# Side-chain choices in a minibinder for a teneurin NHL domain-containing protein

The target, a teneurin NHL domain-containing protein from FCB group bacteria: MVFLVREGVLFVVDSGNHRIRTIEADTIRIVAGNGTDGYSGDGGPATDASLNGPMAVYVDHDGNVYFADTDNHRIRRLEAESGIVITVAGSGRSGQCRVDIPATKSKRQQF

The starting 63-residue binder: MSRAERIRQLLMKRLRERGATEVEEVKVEIDEDDDIYIELIGVDKLSKGILLAVLDVIKEVNQ

Co-folded model of the target and the binder:
């Protein structure tokens, strides 16, 4: 399933293999997921993280990638410069769930 | 209306549109660095509908 093109880069959500890939200039890369379904890897390289049924990718102006890690009930964020993945939605406790949206470097005053 | 309130209203709208009726309350805060913090009250897990609604908000605040 293919969701997004940004600046000549095609982002491909490979849900069945629990990965996110890019295609740029005919080169295919894995940018998130280790191929194993599950939840792991926050705070480390996104390519070492376990995802579960990822879908619905959005890429911001700084190149950070947000995606629904659907079967882990989370939104994860891949930081463009570091390749580090974190959970930005679904990290809260039972009865309340948290969403943390960091400001982008280029867009601090929207709305 | 504050930016936090606009974001809260947007998220409430998208939650309703995507059928996420289990969310009892949405709280939004924005700090001095423009980081946005949202709490969804009344849910243990983020359903697909909630995830998509939150992603809609992420898209809007980052365009």
């Amino acid at each position: 399933m293919v969701f997004l093109v940004r600046e000549g880069v095609l982002f491909v959500v490979d849900s069945g293999n629990h990965r996110i890939r890019t295609i740029e200039a005919d080169t295919i890369r894995i940018v998130a997921g280790n191929g194993t379904d599950g939840y792991s890897g926050d705070g480390g390289p996104a390519t070492d993280a376990s995802l579960n049924g990822p879908m619905a990718v959005y890429v911001d102006h700084d190149g950070n990638v947000y995606f629904a890690d659907t079967d882990n009930h989370r939104i994860r964020r891949l930081e463009a410069e570091s390749g580090i993945v974190i959970t930005v939605a679904g990290s809260g406790r039972s009865g309340q769930c948290r969403v943390d949206i960091p400001a982008t470097k280029s867009k601090r005053q929207q709305f | 209306m504050s930016r936090a309130e606009r974001i809260r209203q947007l998220l409430m709208k998208r939650l309703r549109e995507r059928g996420a009726t289990e969310v009892e309350e949405v709280k939004v805060e924005i700090d001095e660095d423009d980081d946005i913090y949202i709490e969804l009250i009344g849910v243990d897990k983020l359903s697909k509908g909630i995830l998509l609604a939150v992603l809609d908000v992420i898209k809007e605040v980052n365009q």

The binder's second strand pairs with target residues Cys97 to Ile101, the following loop meets target Ser94 and Gly95, and the second helix covers a patch around target Tyr58, Tyr66 and Ile75. All structures and binding effects here are computed estimates, untested by experiment.

Replacements are in the binder, and each step is compared with the parent sequence, the best design so far.

## 1. R6K, K59E

Under these replacements, predicted affinity holds about steady, so neither is kept. Binder position 6 has no consistent target contact either way. Glu59 rests against target Tyr58 as lysine does, suggesting that charge matters little there.

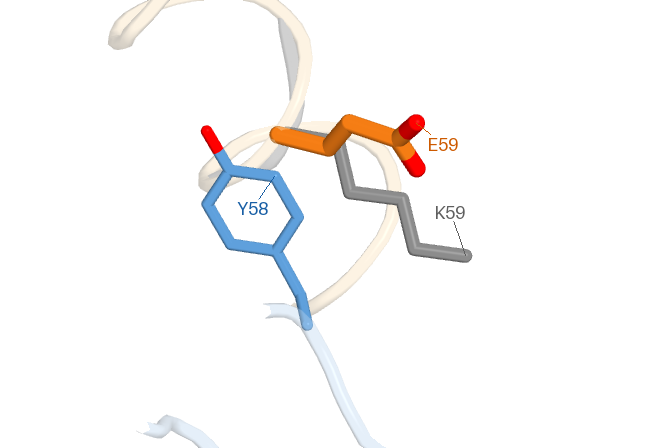
K59E beside target Tyr58, with the old side chain gray, the new one orange and the target blue. Only one of the repeated predictions is pictured each time, with dashes for its possible hydrogen bonds; the text counts only contacts that most of the models share.

## 2. I36Y, E39L, D44Q

Bottom line: far poorer predicted binding, and the parent sequence stays. In the parent, Ile36 pairs with target Ile101, Glu39 hydrogen-bonds to target Gln96, and Asp44 to target Ser94 and Gly95. The variant cannot be placed reliably, so the cause is unresolved.

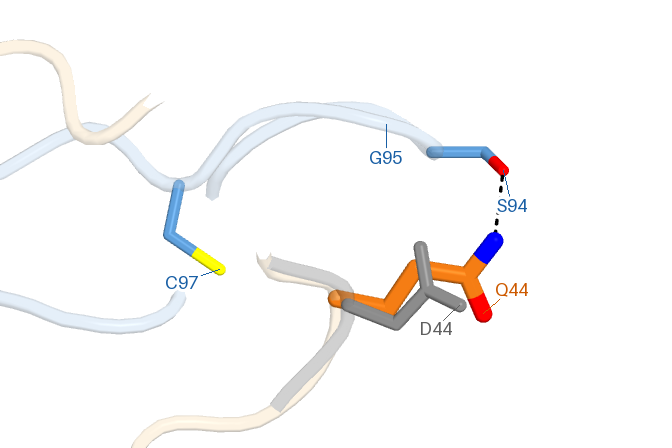
D44Q with target Ser94, Gly95 and Cys97.

## 3. I36E, I58L

The modeled interaction suffers badly, and both are dropped. Binder Ile36 and Ile58 each lean on target Ile101, and Ile58 also touches target Tyr58, Tyr66 and Ile75. A carboxylate probably suits this greasy cluster poorly, but no dependable binding geometry emerges to check that.

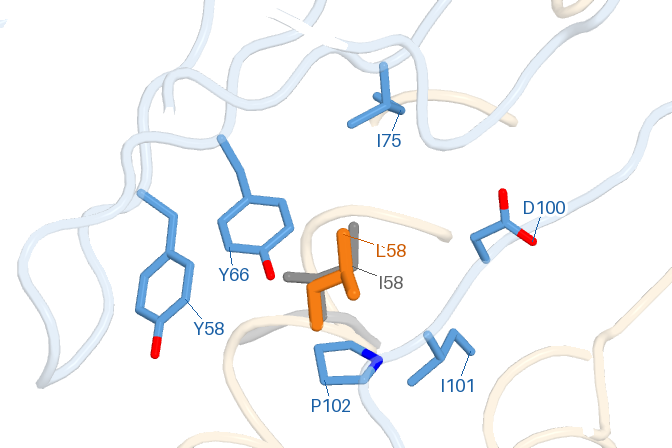
I58L among target Tyr58, Tyr66, Ile75 and Ile101.

## 4. I38Q, L51F, L52V

The thing to know about this discarded trio is that it greatly weakens predicted binding. In the parent, Ile38 covers target Val99, Leu51 nestles against target His73 to Ile75, and Leu52 grazes target Ala56. Polarity at 38 or bulk at 51 could be responsible, though the variant's placement is uncertain.

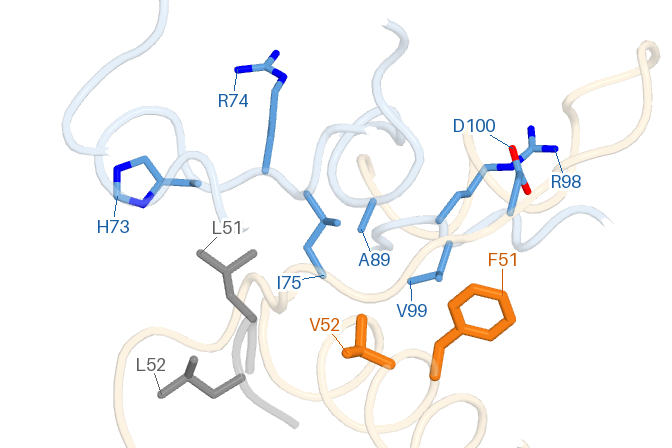
L51F and L52V overlaid on the parent's pose, near target His73, Arg74 and Ile75.

## 5. I7V, D34G

As a variant of the parent sequence, this is a stronger predicted binder and becomes the new parent. Position 7 stays clear of the target, and position 34 still only brushes target Ile101 and Ala103. Binder Lys48 gains target Thr70, while Leu51 loses target Ala68 and Asn62 loses target Asp60. These shifts don't explain the gain.

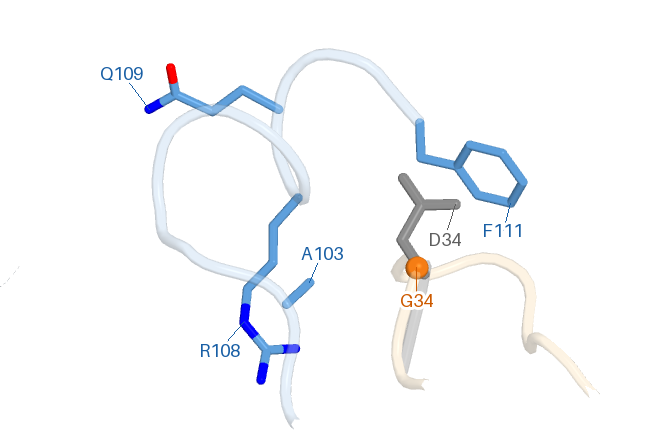
D34G near target Ala103, Arg108 and Phe111.

## 6. L40K, V43A

Under this pair, predicted affinity goes down, and the parent stands. Lys40 lies against target Gln96, without leucine's backbone hydrogen bond to target Cys97. Ala43 gives up valine's hold on target Gln96 and Cys97, and binder Gly42 unpairs from target Gly95. This end of the strand appears to loosen.

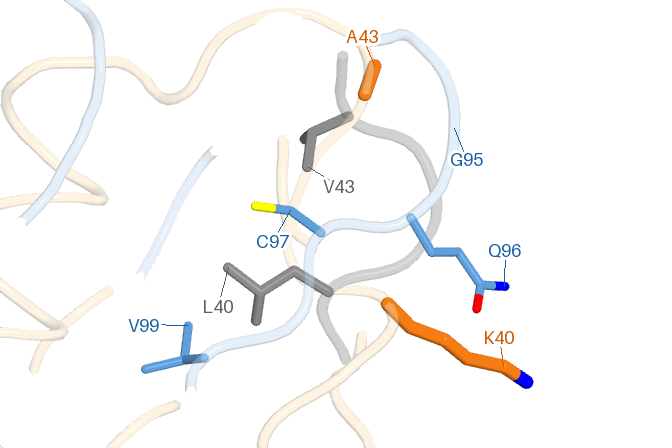
V43A and L40K along target Gly95, Gln96, Cys97 and Val99.

## 7. I36A, V43W

Bottom line: much poorer modeled binding, so neither is kept. Alanine offers less surface than Ile36 presents to target Ile101, and tryptophan may crowd the spot where Val43 meets target Cys97. Both ideas are guesses without a trustworthy complex.

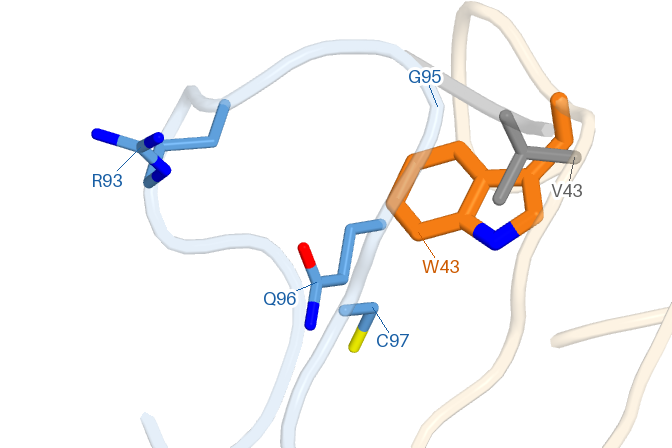
V43W near target Gly95, Gln96 and Cys97.

## 8. D31F, D35W, I38W

The predicted interaction suffers severely, and the parent remains. Binder Asp31 has no regular target partner, but Asp35 hydrogen-bonds to target Ala103 and forms a salt bridge with target Arg108, while Ile38 pairs with target Val99. Large rings might obstruct the pairing, although no reliable pose is found.

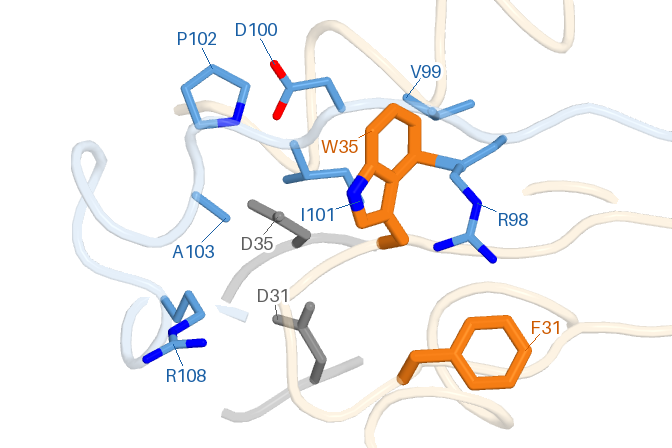
D35W and D31F near target Pro102, Ala103 and Arg108.

## 9. I36F, L40A

These replacements sharply weaken the modeled interaction and are dropped. Phe36 still touches target Ile101 but lacks isoleucine's backbone hydrogen bond to it, and Ala40 loses leucine's bond to target Cys97. Binder Asp35 also parts from target Arg108. Disrupted strand pairing is the likely cost.

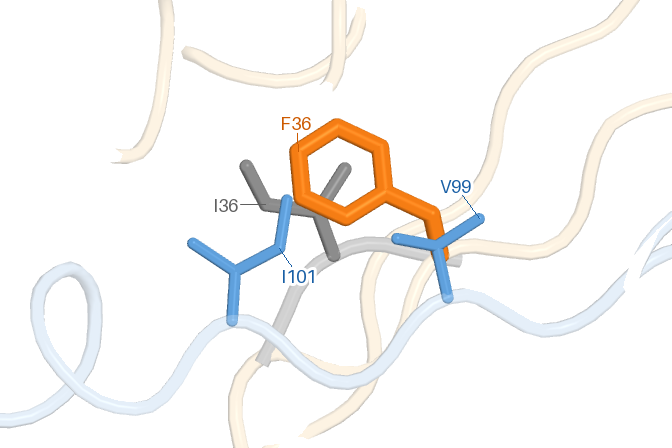
I36F beside target Val99 and Ile101.

## 10. D35N, E39L

This variant is expected to bind more strongly and becomes the parent sequence. Asn35 keeps the hydrogen bond to target Ala103's backbone, while giving up target Pro102 and the Arg108 salt bridge. Leu39 trades a hydrogen bond with target Gln96 for packing against Gln96 and Arg98, plausibly along their aliphatic stems. Either could supply the gain, and E39L alone now seems an unlikely culprit in step 2.

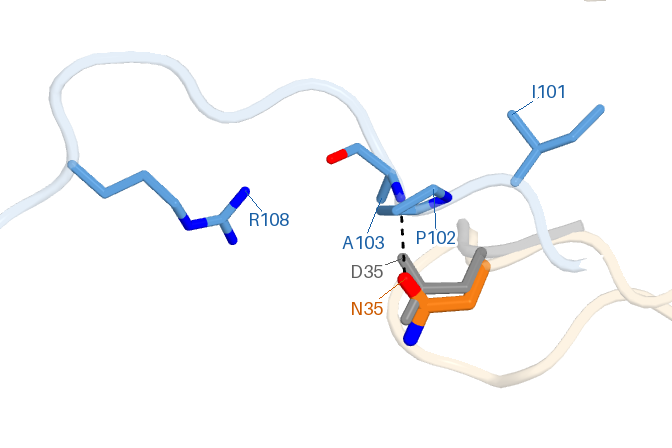
D35N with target Pro102, Ala103 and Arg108.

## 11. I41V, V54I

Under this pair, computed affinity barely moves, and the parent is retained. Val41 loses isoleucine's contact with target Gln96, whereas Ile54 meets target Ile75 and Val99 just as valine does. Modest size changes seem tolerated here, unless their effects cancel.

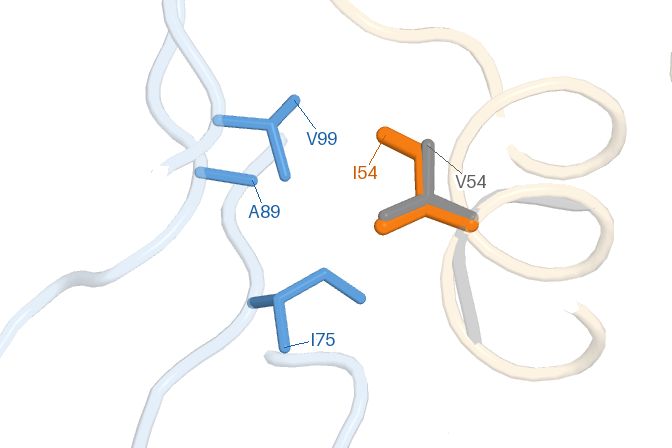
V54I with target Ile75, Ala89 and Val99.

## 12. L55V, V61I

Bottom line: poorer predicted binding, with neither carried forward. Val55 keeps target Ala56 and adds target Ile75, and Ile61 sits closer against target Ile101. However, binder Ile58 and Ile36 lose their packing on Ile75 and Ile101, respectively, so the new contacts may displace more useful ones.

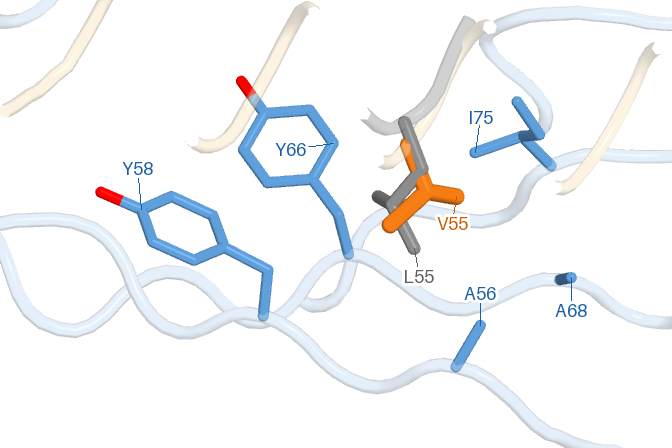
L55V among target Ala56, Tyr66 and Ile75.

## 13. D44H, K59V, N62M

The modeled interaction suffers, so the parent stays. His44 lacks aspartate's hydrogen bonds to target Ser94 and Gly95. Val59 and Met62 retain target Tyr58, and Met62 adds target Tyr66, but binder Leu51 slips off target Ile75 and Ile58 off target Tyr58. Either the loop or the helix could explain the decline.

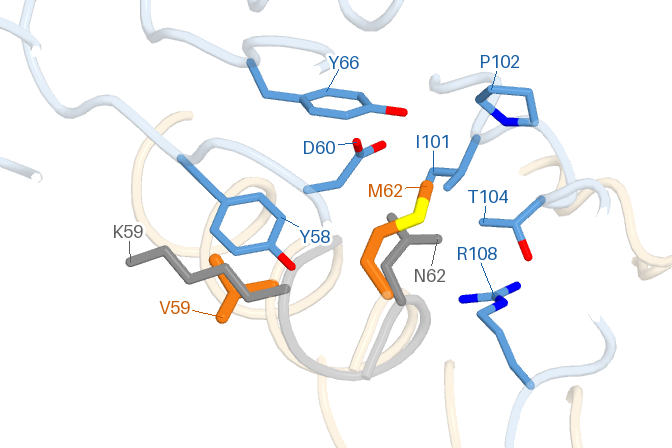
N62M and K59V near target Tyr58 and Tyr66.

## 14. M1P, R18H, D33E

The thing to know about this trio is that it strengthens predicted binding, making a new parent. Positions 1 and 18 have no lasting target contact, and Glu33, like aspartate, only skims target Ala103. Binder Arg6 gains target Phe111 while Leu39 loses target Arg98, so any benefit is probably indirect.

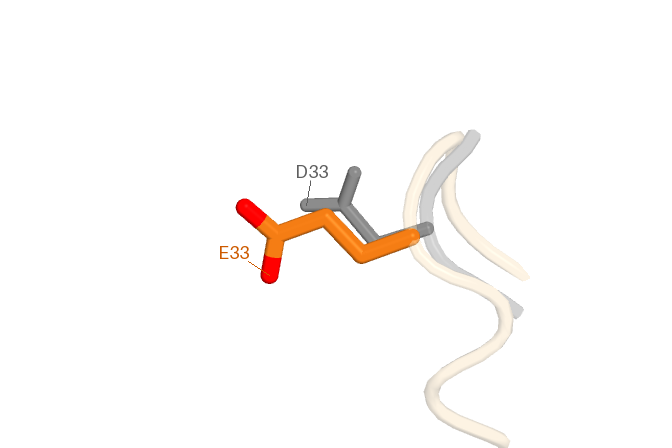
D33E, with no target residue close enough to be drawn.

## 15. D44Q, E60K

This variant is a weaker predicted binder than the parent and is set aside. Lys60 touches target Phe111 as glutamate does, but Gln44 loses the hydrogen bond to target Gly95's backbone, and binder Leu40 leaves target Val99. As in step 13, aspartate's short carboxylate may be missed, though the charge reversal at 60 could contribute.

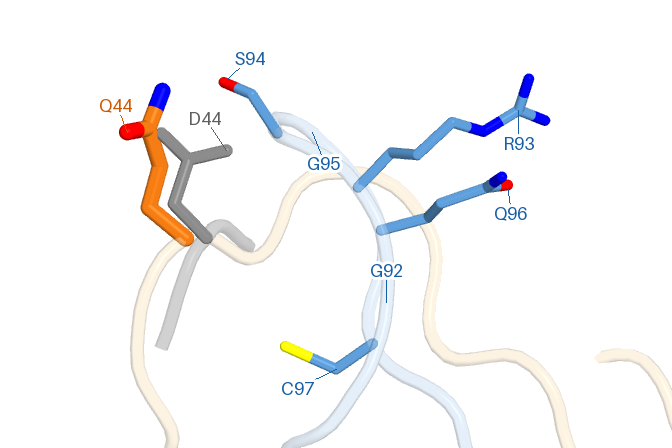
D44Q beside target Ser94, Gly95 and Cys97.

## 16. R3K, L40I

Under these replacements, expected affinity is essentially unchanged, and the parent stands. Lys3 lies against target Phe111, shedding arginine's hydrogen bond to that residue and its proximity to the like-charged target Lys107. Ile40 preserves the backbone bond to target Cys97 and the packing on Val99, suggesting that it can do leucine's job.

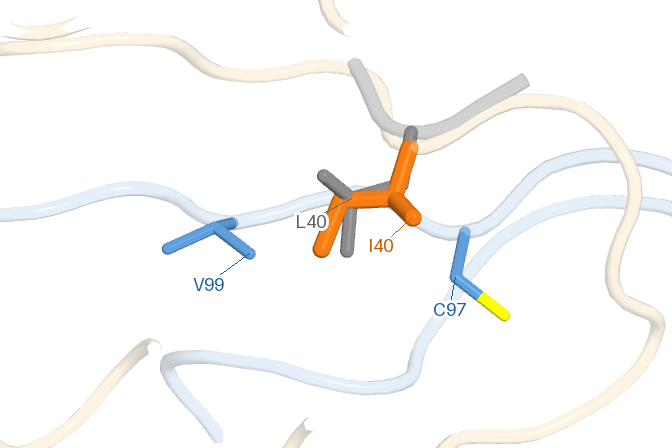
L40I with target Cys97 and Val99.

## 17. N35Y, I38M, L39S

Bottom line: far poorer predicted binding, and all are dropped. Tyr35 loses the hydrogen bond to target Ala103. Met38 touches target Val99 without isoleucine's backbone pairing, and Ser39 hydrogen-bonds to target Gln96 instead of packing against it. Binder Arg6 also releases target Phe111. Again, the strand seems to be pulling away.

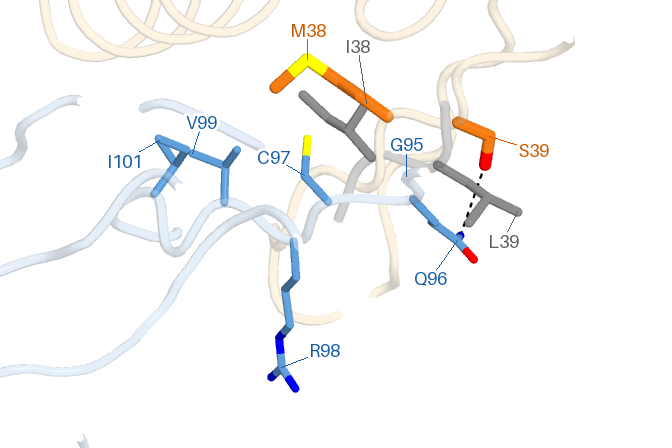
I38M and L39S along target Gln96, Arg98 and Val99.

## What the predictions favor

The best design comes from step 14 and carries M1P, I7V, R18H, D33E, D34G, D35N and E39L. It has a confidently modeled interface and is predicted to bind far better than the start.

Final sequence: PSRAERVRQLLMKRLREHGATEVEEVKVEIDEEGNIYILLIGVDKLSKGILLAVLDVIKEVNQ

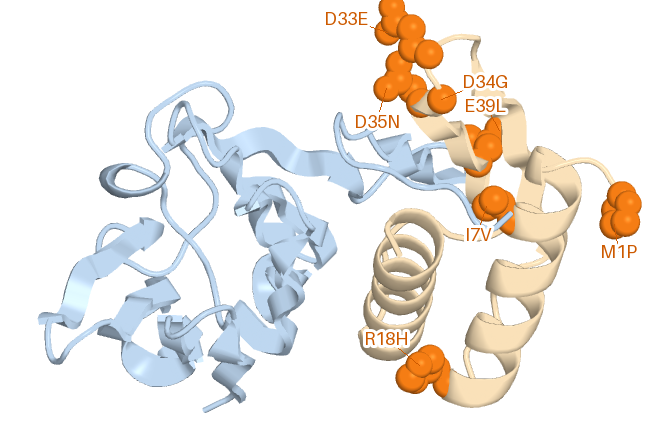
The final complex, with the target pale blue, the binder pale orange and side chains that differ from the start as orange spheres.

Since replacements always come in groups, single-position preferences are inferences. The predictions chiefly favor an intact strand, with binder Ile36, Ile38 and Leu40 (or isoleucine) paired to target Ile101, Val99 and Cys97. Every variant altering 36 or 38 fares far worse. Beside them, the models favor a small hydrogen-bonding residue at 35, leucine at 39, and Val43 and Asp44 in the loop.

On the second helix, they favor aliphatic side chains at 51, 54, 55 and 58 over the target's Ile75 patch, with more latitude at 59. Avoid aromatic, charged or undersized side chains at the strand's hydrophobic positions, and be wary of extra contacts that cost backbone pairing or existing packing.